Designing a minibinder against thioredoxin

The target was thioredoxin from Fibrobacterota, with this sequence: MAALNLTAESFDKVISSGQLVLVDFWATWCRPCMMMGPVIEDLSNEFDGRAIIAKINVDDEGVSDICARFGITNIPNMKLFKNGVEVGNVVGAVPKNTLKNAIENNL

The binder started from this sequence: SREEAERFLREIIEEAEKLYEAVEDPEFKAFLKKPLKAFRKTSLRFFQQAVQSFLYNVEVDFPEHVHKVNKIKELAQ

Predicted complex (target, then binder):
């Protein structure tokens, strides 16, 4: 299953879904963010049914307010949420296994 | 201050627009379209990172044009 594209309107509903949610905060001008794209899609397939792997473009309307709420000042930033609460965070472009371990540690 | 940050945002957008209009190299001109769109769209929160990303991409992908972005680099300090 492909990574879920969030909007400002769908963000809170998804992170409060009851599953573990990874959200990739990205932008088109962010070269390291673009490099993480294939990694995020691989994880989306690998964790299908166990965690929601999602992404949100920080340049989309309303998303700057979300970034302020969770203290996001630099991208790429991968936040982990469970029941609407941040349970983990990975900043910067990282190997797939780093994200995989972060997801598994929070299931 | 917020007022100072907003003024620098406007100044950087103005300089990027001037650069786009002045550039004759078609590859560099085409490259400038996306950063200019991004500068107009990106919130103040990420604007500095977007500008630094632009400057880096010019250094890497268009080293022969680096001198043309010197004013933007000065404004971004």
């Amino acid at each position: 299953m492909a990574a879920l594209n969030l909007t400002a309107e769908s963000f809170d509903k998804v992170i409060s879904s009851g599953q573990l949610v990874l959200v990739d905060f990205w932008a088109t001008w962010c070269r390291p963010c673009m490099m993480m794209g294939p990694v995020i899609e691989d994880l989306s397939n690998e964790f299908d049914g166990r965690a929601i792997i999602a992404k949100i473009n920080v340049d989309d309307e309303g998303v700057s307010d979300i970034c302020a709420r969770f203290g996001i000042t630099n991208i790429p930033n991968m936040k982990l949420f469970k029941n609407g609460v941040e349970v983990g965070n990975v900043v910067g472009a990282v190997p797939k296994n780093t994200l995989k371990n972060a997801i598994e540690n929070n299931l | 201050s917020r007022e100072e940050a907003e003024r620098f945002l406007r100044e950087i957008i103005e300089e990027a627009e001037k650069l786009y209009e002045a550039v004759e190299d078609p590859e560099f001109k085409a490259f400038l379209k996306k950063p200019l769109k991004a500068f107009r769209k990106t919130s103040l929160r990420f604007f500095q990172q977007a500008v630094q990303s632009f400057l880096y991409n010019v250094e890497v992908d268009f080293p022969e044009h680096v001198h043309k972005v010197n004013k933007i680099k000065e404004l971004a300090q």

Every structure and outcome here reflects how a predictive model saw the interface, and none was measured in a laboratory.

Mutant 1. We began with two binder mutations, arginine 45 to tyrosine and phenylalanine 46 to isoleucine. Arg45 had lain against target Cys67 and Ala68 and hydrogen-bonded to the Ile72 backbone. Phe46 had nestled among target Trp29, Val58, Cys67 and the loop from Ile72 to Ile75. The mutant was a poorer predicted binder. Tyr45 reached only Ala68, and Ile46 lost Asn74 and Ile75. A rigid ring may have followed this surface less well than flexible arginine, though either mutation could have been responsible.

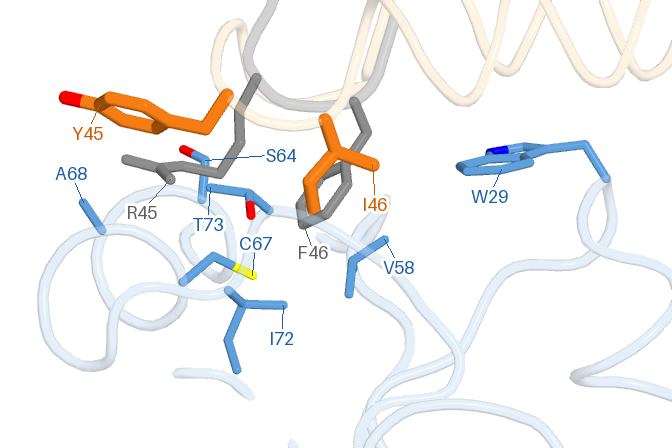
Arginine 45 to tyrosine and phenylalanine 46 to isoleucine, with old side chains gray, new ones orange, and target residues including Trp29, Cys67 and Ala68 blue. The close-ups each come from a single predicted structure, whose polar contacts are dashed; the text counts only contacts that most of the models share.

Mutant 2. Back on the starting sequence, phenylalanine 46 went to methionine and aspartate 61 to glutamate. Phe46 had occupied that largely hydrophobic patch, while Asp61, farther along helix 3, had formed a salt bridge with target Arg31. The pair was predicted to destabilize the complex. Glu61 kept the bridge, but Met46 missed target Trp29 and Asn74, and binder Arg45 lost its backbone hydrogen bond. The missing packing was a plausible cause.

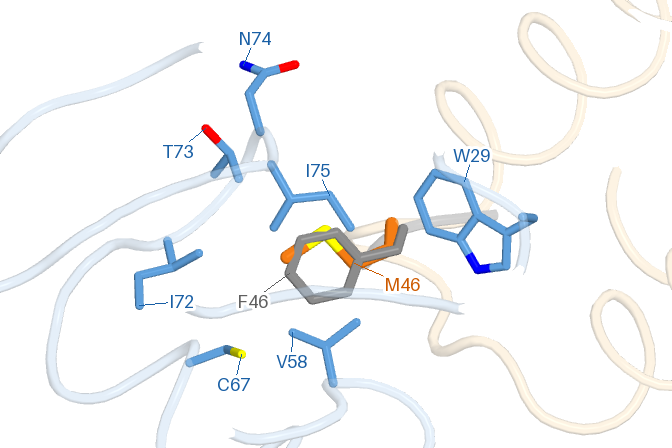
Phenylalanine 46 to methionine, with target Trp29, Val58, Cys67 and Ile72 to Ile75.

Mutant 3. Next came alanine 30 to lysine and glutamine 49 to glutamate. Ala30, in helix 2, had made no lasting contact; Gln49, in helix 3, had touched target Trp29 and hydrogen-bonded to the Ile75 backbone. By the model, this mutant was less likely to bind. Lys30 stayed clear of the target, and Glu49 still touched Trp29 but lost the bond, probably because a carboxylate cannot donate a hydrogen bond as an amide can.

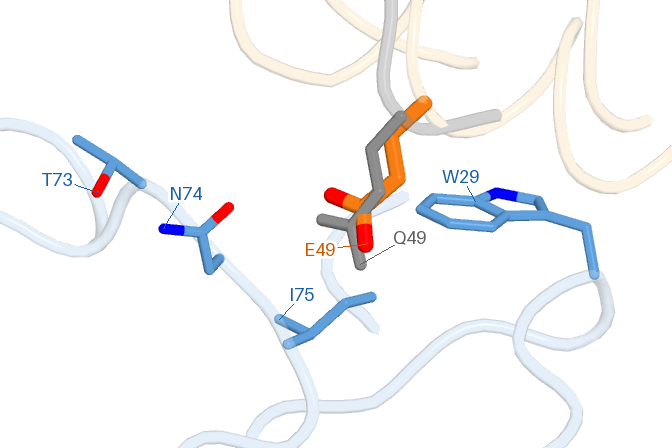
Glutamine 49 to glutamate, beside target Trp29, Asn74 and Ile75.

Mutant 4. Here glutamine 49 went to lysine and aspartate 61 to alanine, changing the partners of the target's Ile75 backbone and Arg31. The result was a far poorer predicted binder. The model could not place it reliably, so there were no new contacts to read. Removing polar anchors from separate parts of helix 3 may have been too much.

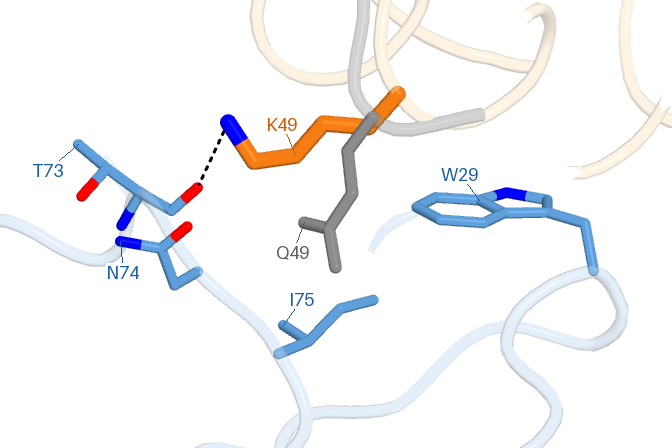
Glutamine 49 to lysine, with target Trp29 and Thr73 to Ile75.

Mutant 5. In helix 3, asparagine 57 changed to glutamate and valine 60 to aspartate. Asn57 had hydrogen-bonded to target Arg31, which Val60 had only grazed. These mutations were predicted to stabilize the complex, and both entered the parent sequence. Each new acid formed a salt bridge with Arg31, and binder Ser53 gained a hydrogen bond to the target's Trp29 backbone. Negative charge around the positive arginine was the likely benefit.

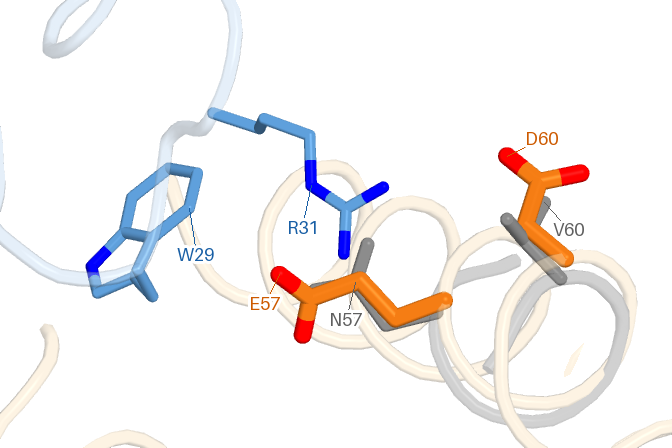
Asparagine 57 to glutamate and valine 60 to aspartate, with target Trp29 and Arg31.

Mutant 6. On that new parent sequence, arginine 45 went to glutamine and glutamine 49 to arginine. The original residues had hydrogen-bonded to the target backbone at Ile72 and Ile75, respectively. The model judged binding far less likely and settled on no dependable arrangement. Backbone bonds demand particular distances and angles, which the exchanged side chains perhaps could not supply.

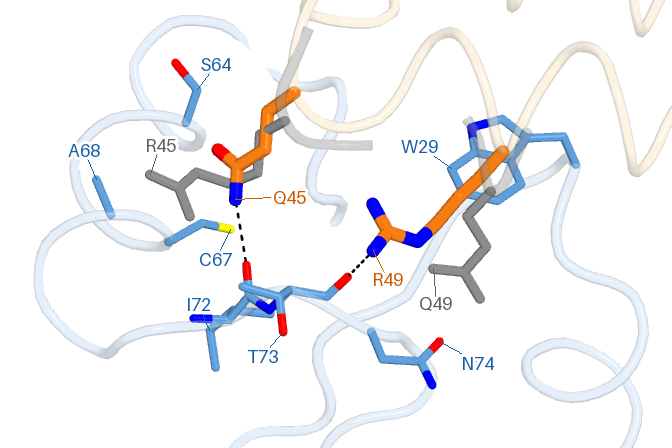
Arginine 45 to glutamine and glutamine 49 to arginine, near target Trp29, Cys67 and Ile72.

Mutant 7. This one combined alanine 38 to methionine with aspartate 61 to glutamate. Ala38, in helix 2, had rested on target Trp29, and Asp61 had paired with target Arg31. The combination was predicted to destabilize the complex severely. Yet Met38 still met Trp29 and Glu61 still bridged to Arg31, so the contacts did not explain the loss.

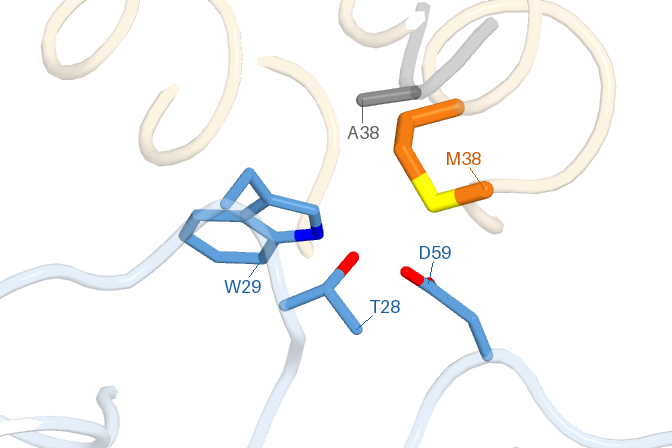
Alanine 38 to methionine, with target Thr28, Trp29 and Asp59.

Mutant 8. Then came glutamine 49 to phenylalanine and aspartate 61 to glutamine. On the target, Gln49 had engaged Trp29 and the Ile75 backbone, and Asp61 had engaged Arg31. This was a much poorer predicted binder, with no trustworthy placement. Phenylalanine's side chain cannot make that hydrogen bond, and neutral glutamine cannot form a salt bridge; either loss may have mattered.

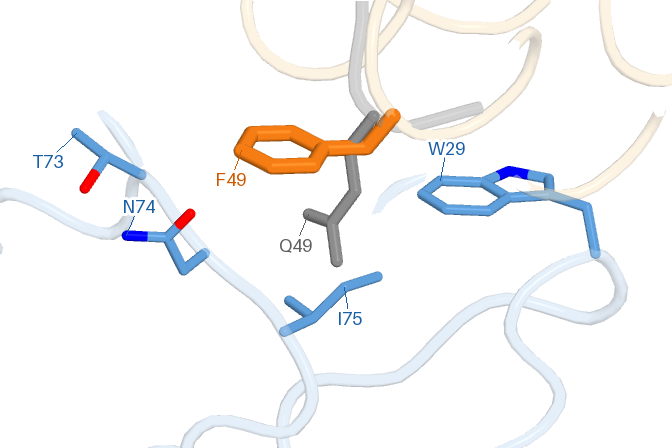
Glutamine 49 to phenylalanine, beside target Trp29, Asn74 and Ile75.

Mutant 9. Serine 43 was mutated to histidine and glutamate 57 to leucine. Ser43, in a binder loop, had just brushed target Ser64, while Glu57 had held a salt bridge with target Arg31. Binding became far less likely, by the model. His43 settled against Ser64, and Leu57 touched Arg31 with no charge to offer it. A greasy side chain probably suited that arginine poorly, although the bulkier histidine could also have contributed.

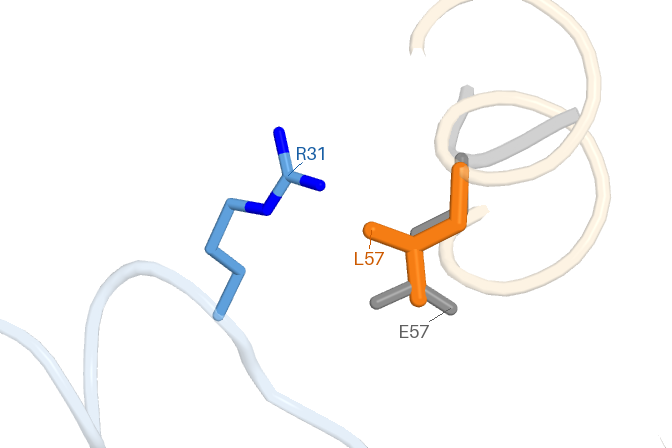
Glutamate 57 to leucine, next to target Arg31.

Mutant 10. Now threonine 42 went to valine and serine 53 to glutamate. Thr42, in the binder loop, had hydrogen-bonded to target Trp29 and Asp59, and Ser53 to the Trp29 backbone. The mutant was a better predicted binder and became the parent sequence. Val42 and Glu53 both packed against Trp29 in place of those bonds, while binder Glu57 lost its salt bridge in this structure. Covering the large tryptophan ring may have been worth more than the polar contacts given up.

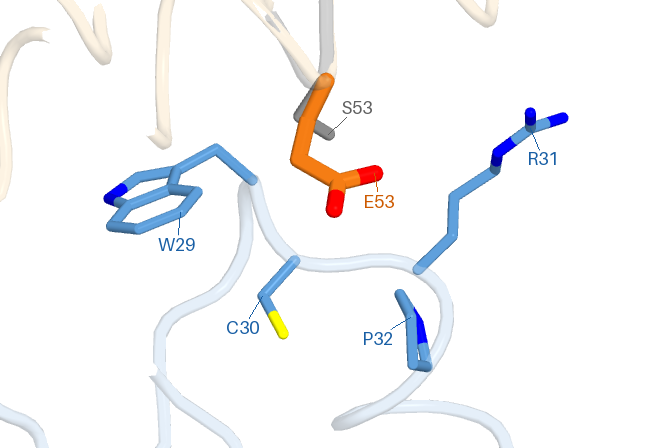
Serine 53 to glutamate, with target Trp29, Cys30, Arg31 and Pro32.

Mutant 11. The mutations here were phenylalanine 46 to alanine and glutamine 49 to phenylalanine. Phe46 had sat between target Trp29 and the Ile72 to Ile75 loop, where Gln49 by now hydrogen-bonded to Asn74 as well as the Ile75 backbone. A large destabilization was predicted, and the binder's position was left uncertain. Presumably it could not spare both the hydrophobic side chain and the amide.

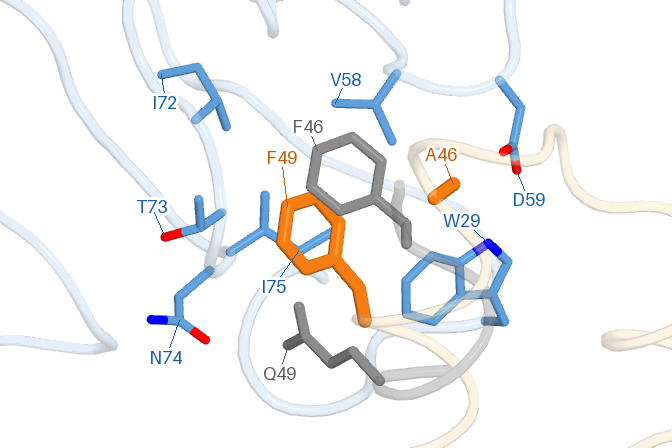
Phenylalanine 46 to alanine and glutamine 49 to phenylalanine, among target Trp29, Val58 and Ile72 to Ile75.

Mutant 12. Proline 35 changed to tryptophan and phenylalanine 46 to leucine. Pro35, in helix 2, had had no regular target partner, whereas Phe46 had spanned the hydrophobic patch. By the model, the mutant was more likely to bind, and both mutations were carried forward. Trp35 reached target Trp29. Leu46 kept target Trp29, Val58, Thr73 and Asn74 but released Cys67, Ile72 and Ile75. Its neighbors adjusted: Arg45 traded its backbone bond for packing against Ile72 and Thr73, and Gln49 leaned on Ile75. Binder Asp60 lost its salt bridge. The added aromatic contact, or removing proline from a helix, may have helped, but leucine's share could not be separated.

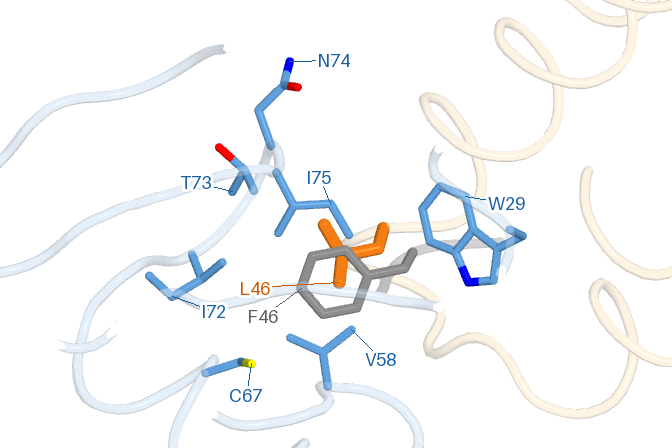
Phenylalanine 46 to leucine, with target Trp29, Val58, Cys67 and Ile72 to Ile75.

Mutant 13. From there, glutamate 53 went to histidine and glutamate 57 to lysine. In the parent sequence, Glu53 had touched target Trp29 and Pro32, and Glu57 had regained its bridge to target Arg31. This made a far poorer predicted binder. His53 retained the packing, but Lys57 put a positive charge beside Arg31, and binder Asp61 lost its bridge too. Charge repulsion was the likeliest explanation.

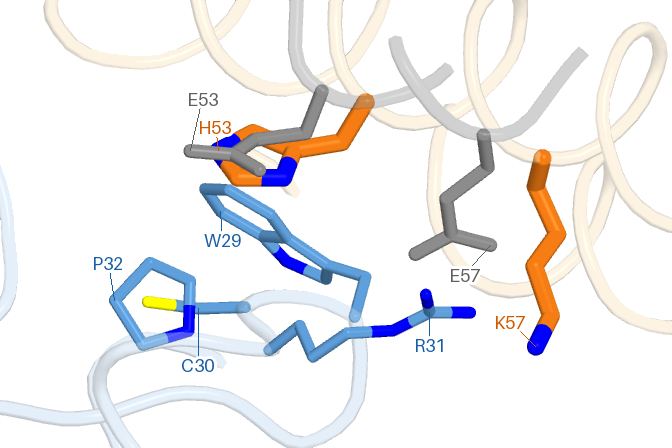
Glutamate 53 to histidine and glutamate 57 to lysine, near target Trp29, Arg31 and Pro32.

Mutant 14. Arginine 45 to tyrosine was paired with aspartate 61 to glutamate. Arg45 had stretched across target Cys67, Ala68, Ile72 and Thr73, and Asp61 had bridged to target Arg31. The model found this mutant less likely to bind. Tyr45 again touched only Ala68, and Glu61 scarcely reached Arg31, which exchanged its bridge with binder Glu57 for one with Asp60. Thinner contact at either site could have accounted for the decline.

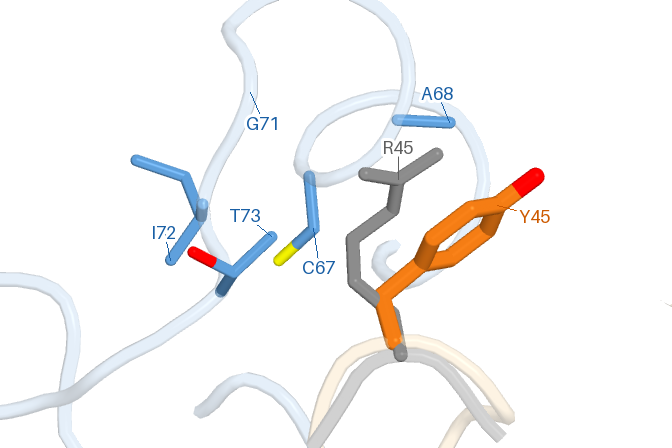
Arginine 45 to tyrosine, with target Cys67, Ala68, Ile72 and Thr73.

Mutant 15. Leucine 46 went to asparagine and glutamine 49 to serine. Both had touched target Trp29 and Asn74, with Leu46 also reaching Val58 and Thr73, and Gln49 bonding to Asn74 and the Ile75 backbone. The pair was predicted to destabilize the complex greatly, and no reliable structure emerged. Asparagine was probably too polar for the patch, and serine too short to reach the loop.

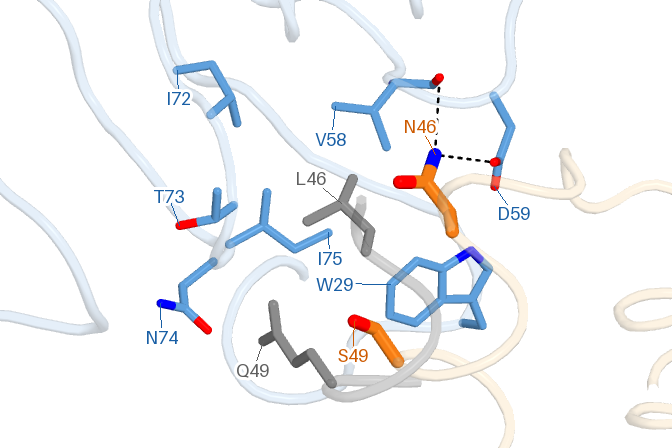
Leucine 46 to asparagine and glutamine 49 to serine, among target Trp29, Val58, Asn74 and Ile75.

Mutant 16. Tryptophan 35 was mutated to valine and arginine 45 to tryptophan. Trp35 had rested on target Trp29, and Arg45 on target Cys67, Ala68, Ile72 and Thr73. The mutant was a much poorer predicted binder. Val35 fell short of the target, Trp45 only skimmed Ile72 and Thr73, and binder Asp60 replaced Glu57 in bridging to target Arg31. Lost packing at both mutated positions was the probable cost.

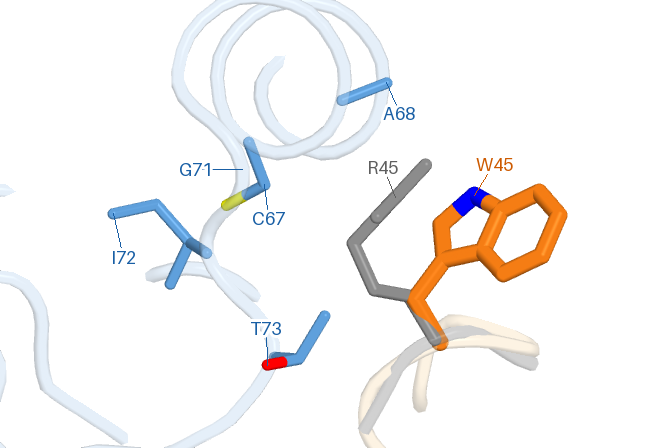
Arginine 45 to tryptophan, beside target Cys67, Ala68, Ile72 and Thr73.

The best design was therefore mutant 12, a far better predicted binder than the start, with a confidently modelled interface. It carried Trp35, Val42, Leu46, Glu53, Glu57 and Asp60, in this sequence: SREEAERFLREIIEEAEKLYEAVEDPEFKAFLKKWLKAFRKVSLRLFQQAVQEFLYEVEDDFPEHVHKVNKIKELAQ

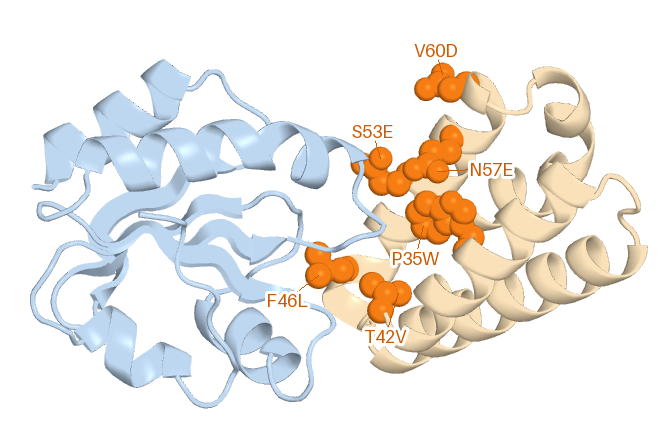
The whole final complex, with the target pale blue, the binder pale orange, and side chains that differ from the start as orange spheres.

So what did this target want? Mutations always came in pairs, so the lessons about single positions remained inferences. First, the predictions favored surrounding target Trp29 with packing from the binder: aromatic Trp35, small Ala38 and Ala50, nonpolar Val42, and the long side chain of Glu53. At binder position 46 they favored a hydrophobic residue, leucine or phenylalanine, that reached both Trp29 and Asn74 of the target.

Second, along the target's Ile72 to Ile75 loop, they favored the hydrogen-bonding amide of binder Gln49 and the long, flexible Arg45. Every mutant that replaced either fared worse, and every mutant the model could not place had lost Gln49.

Third, they favored acids facing target Arg31, chiefly binder Glu57 and Asp61, with Asp60 an occasional partner. The choices to avoid, by these predictions, were a positive or greasy residue at binder position 57, an aromatic ring at 45, a small or polar residue at 46, and possibly extra bulk at 38. Even the conservative aspartate 61 to glutamate appeared only in poorer predicted binders.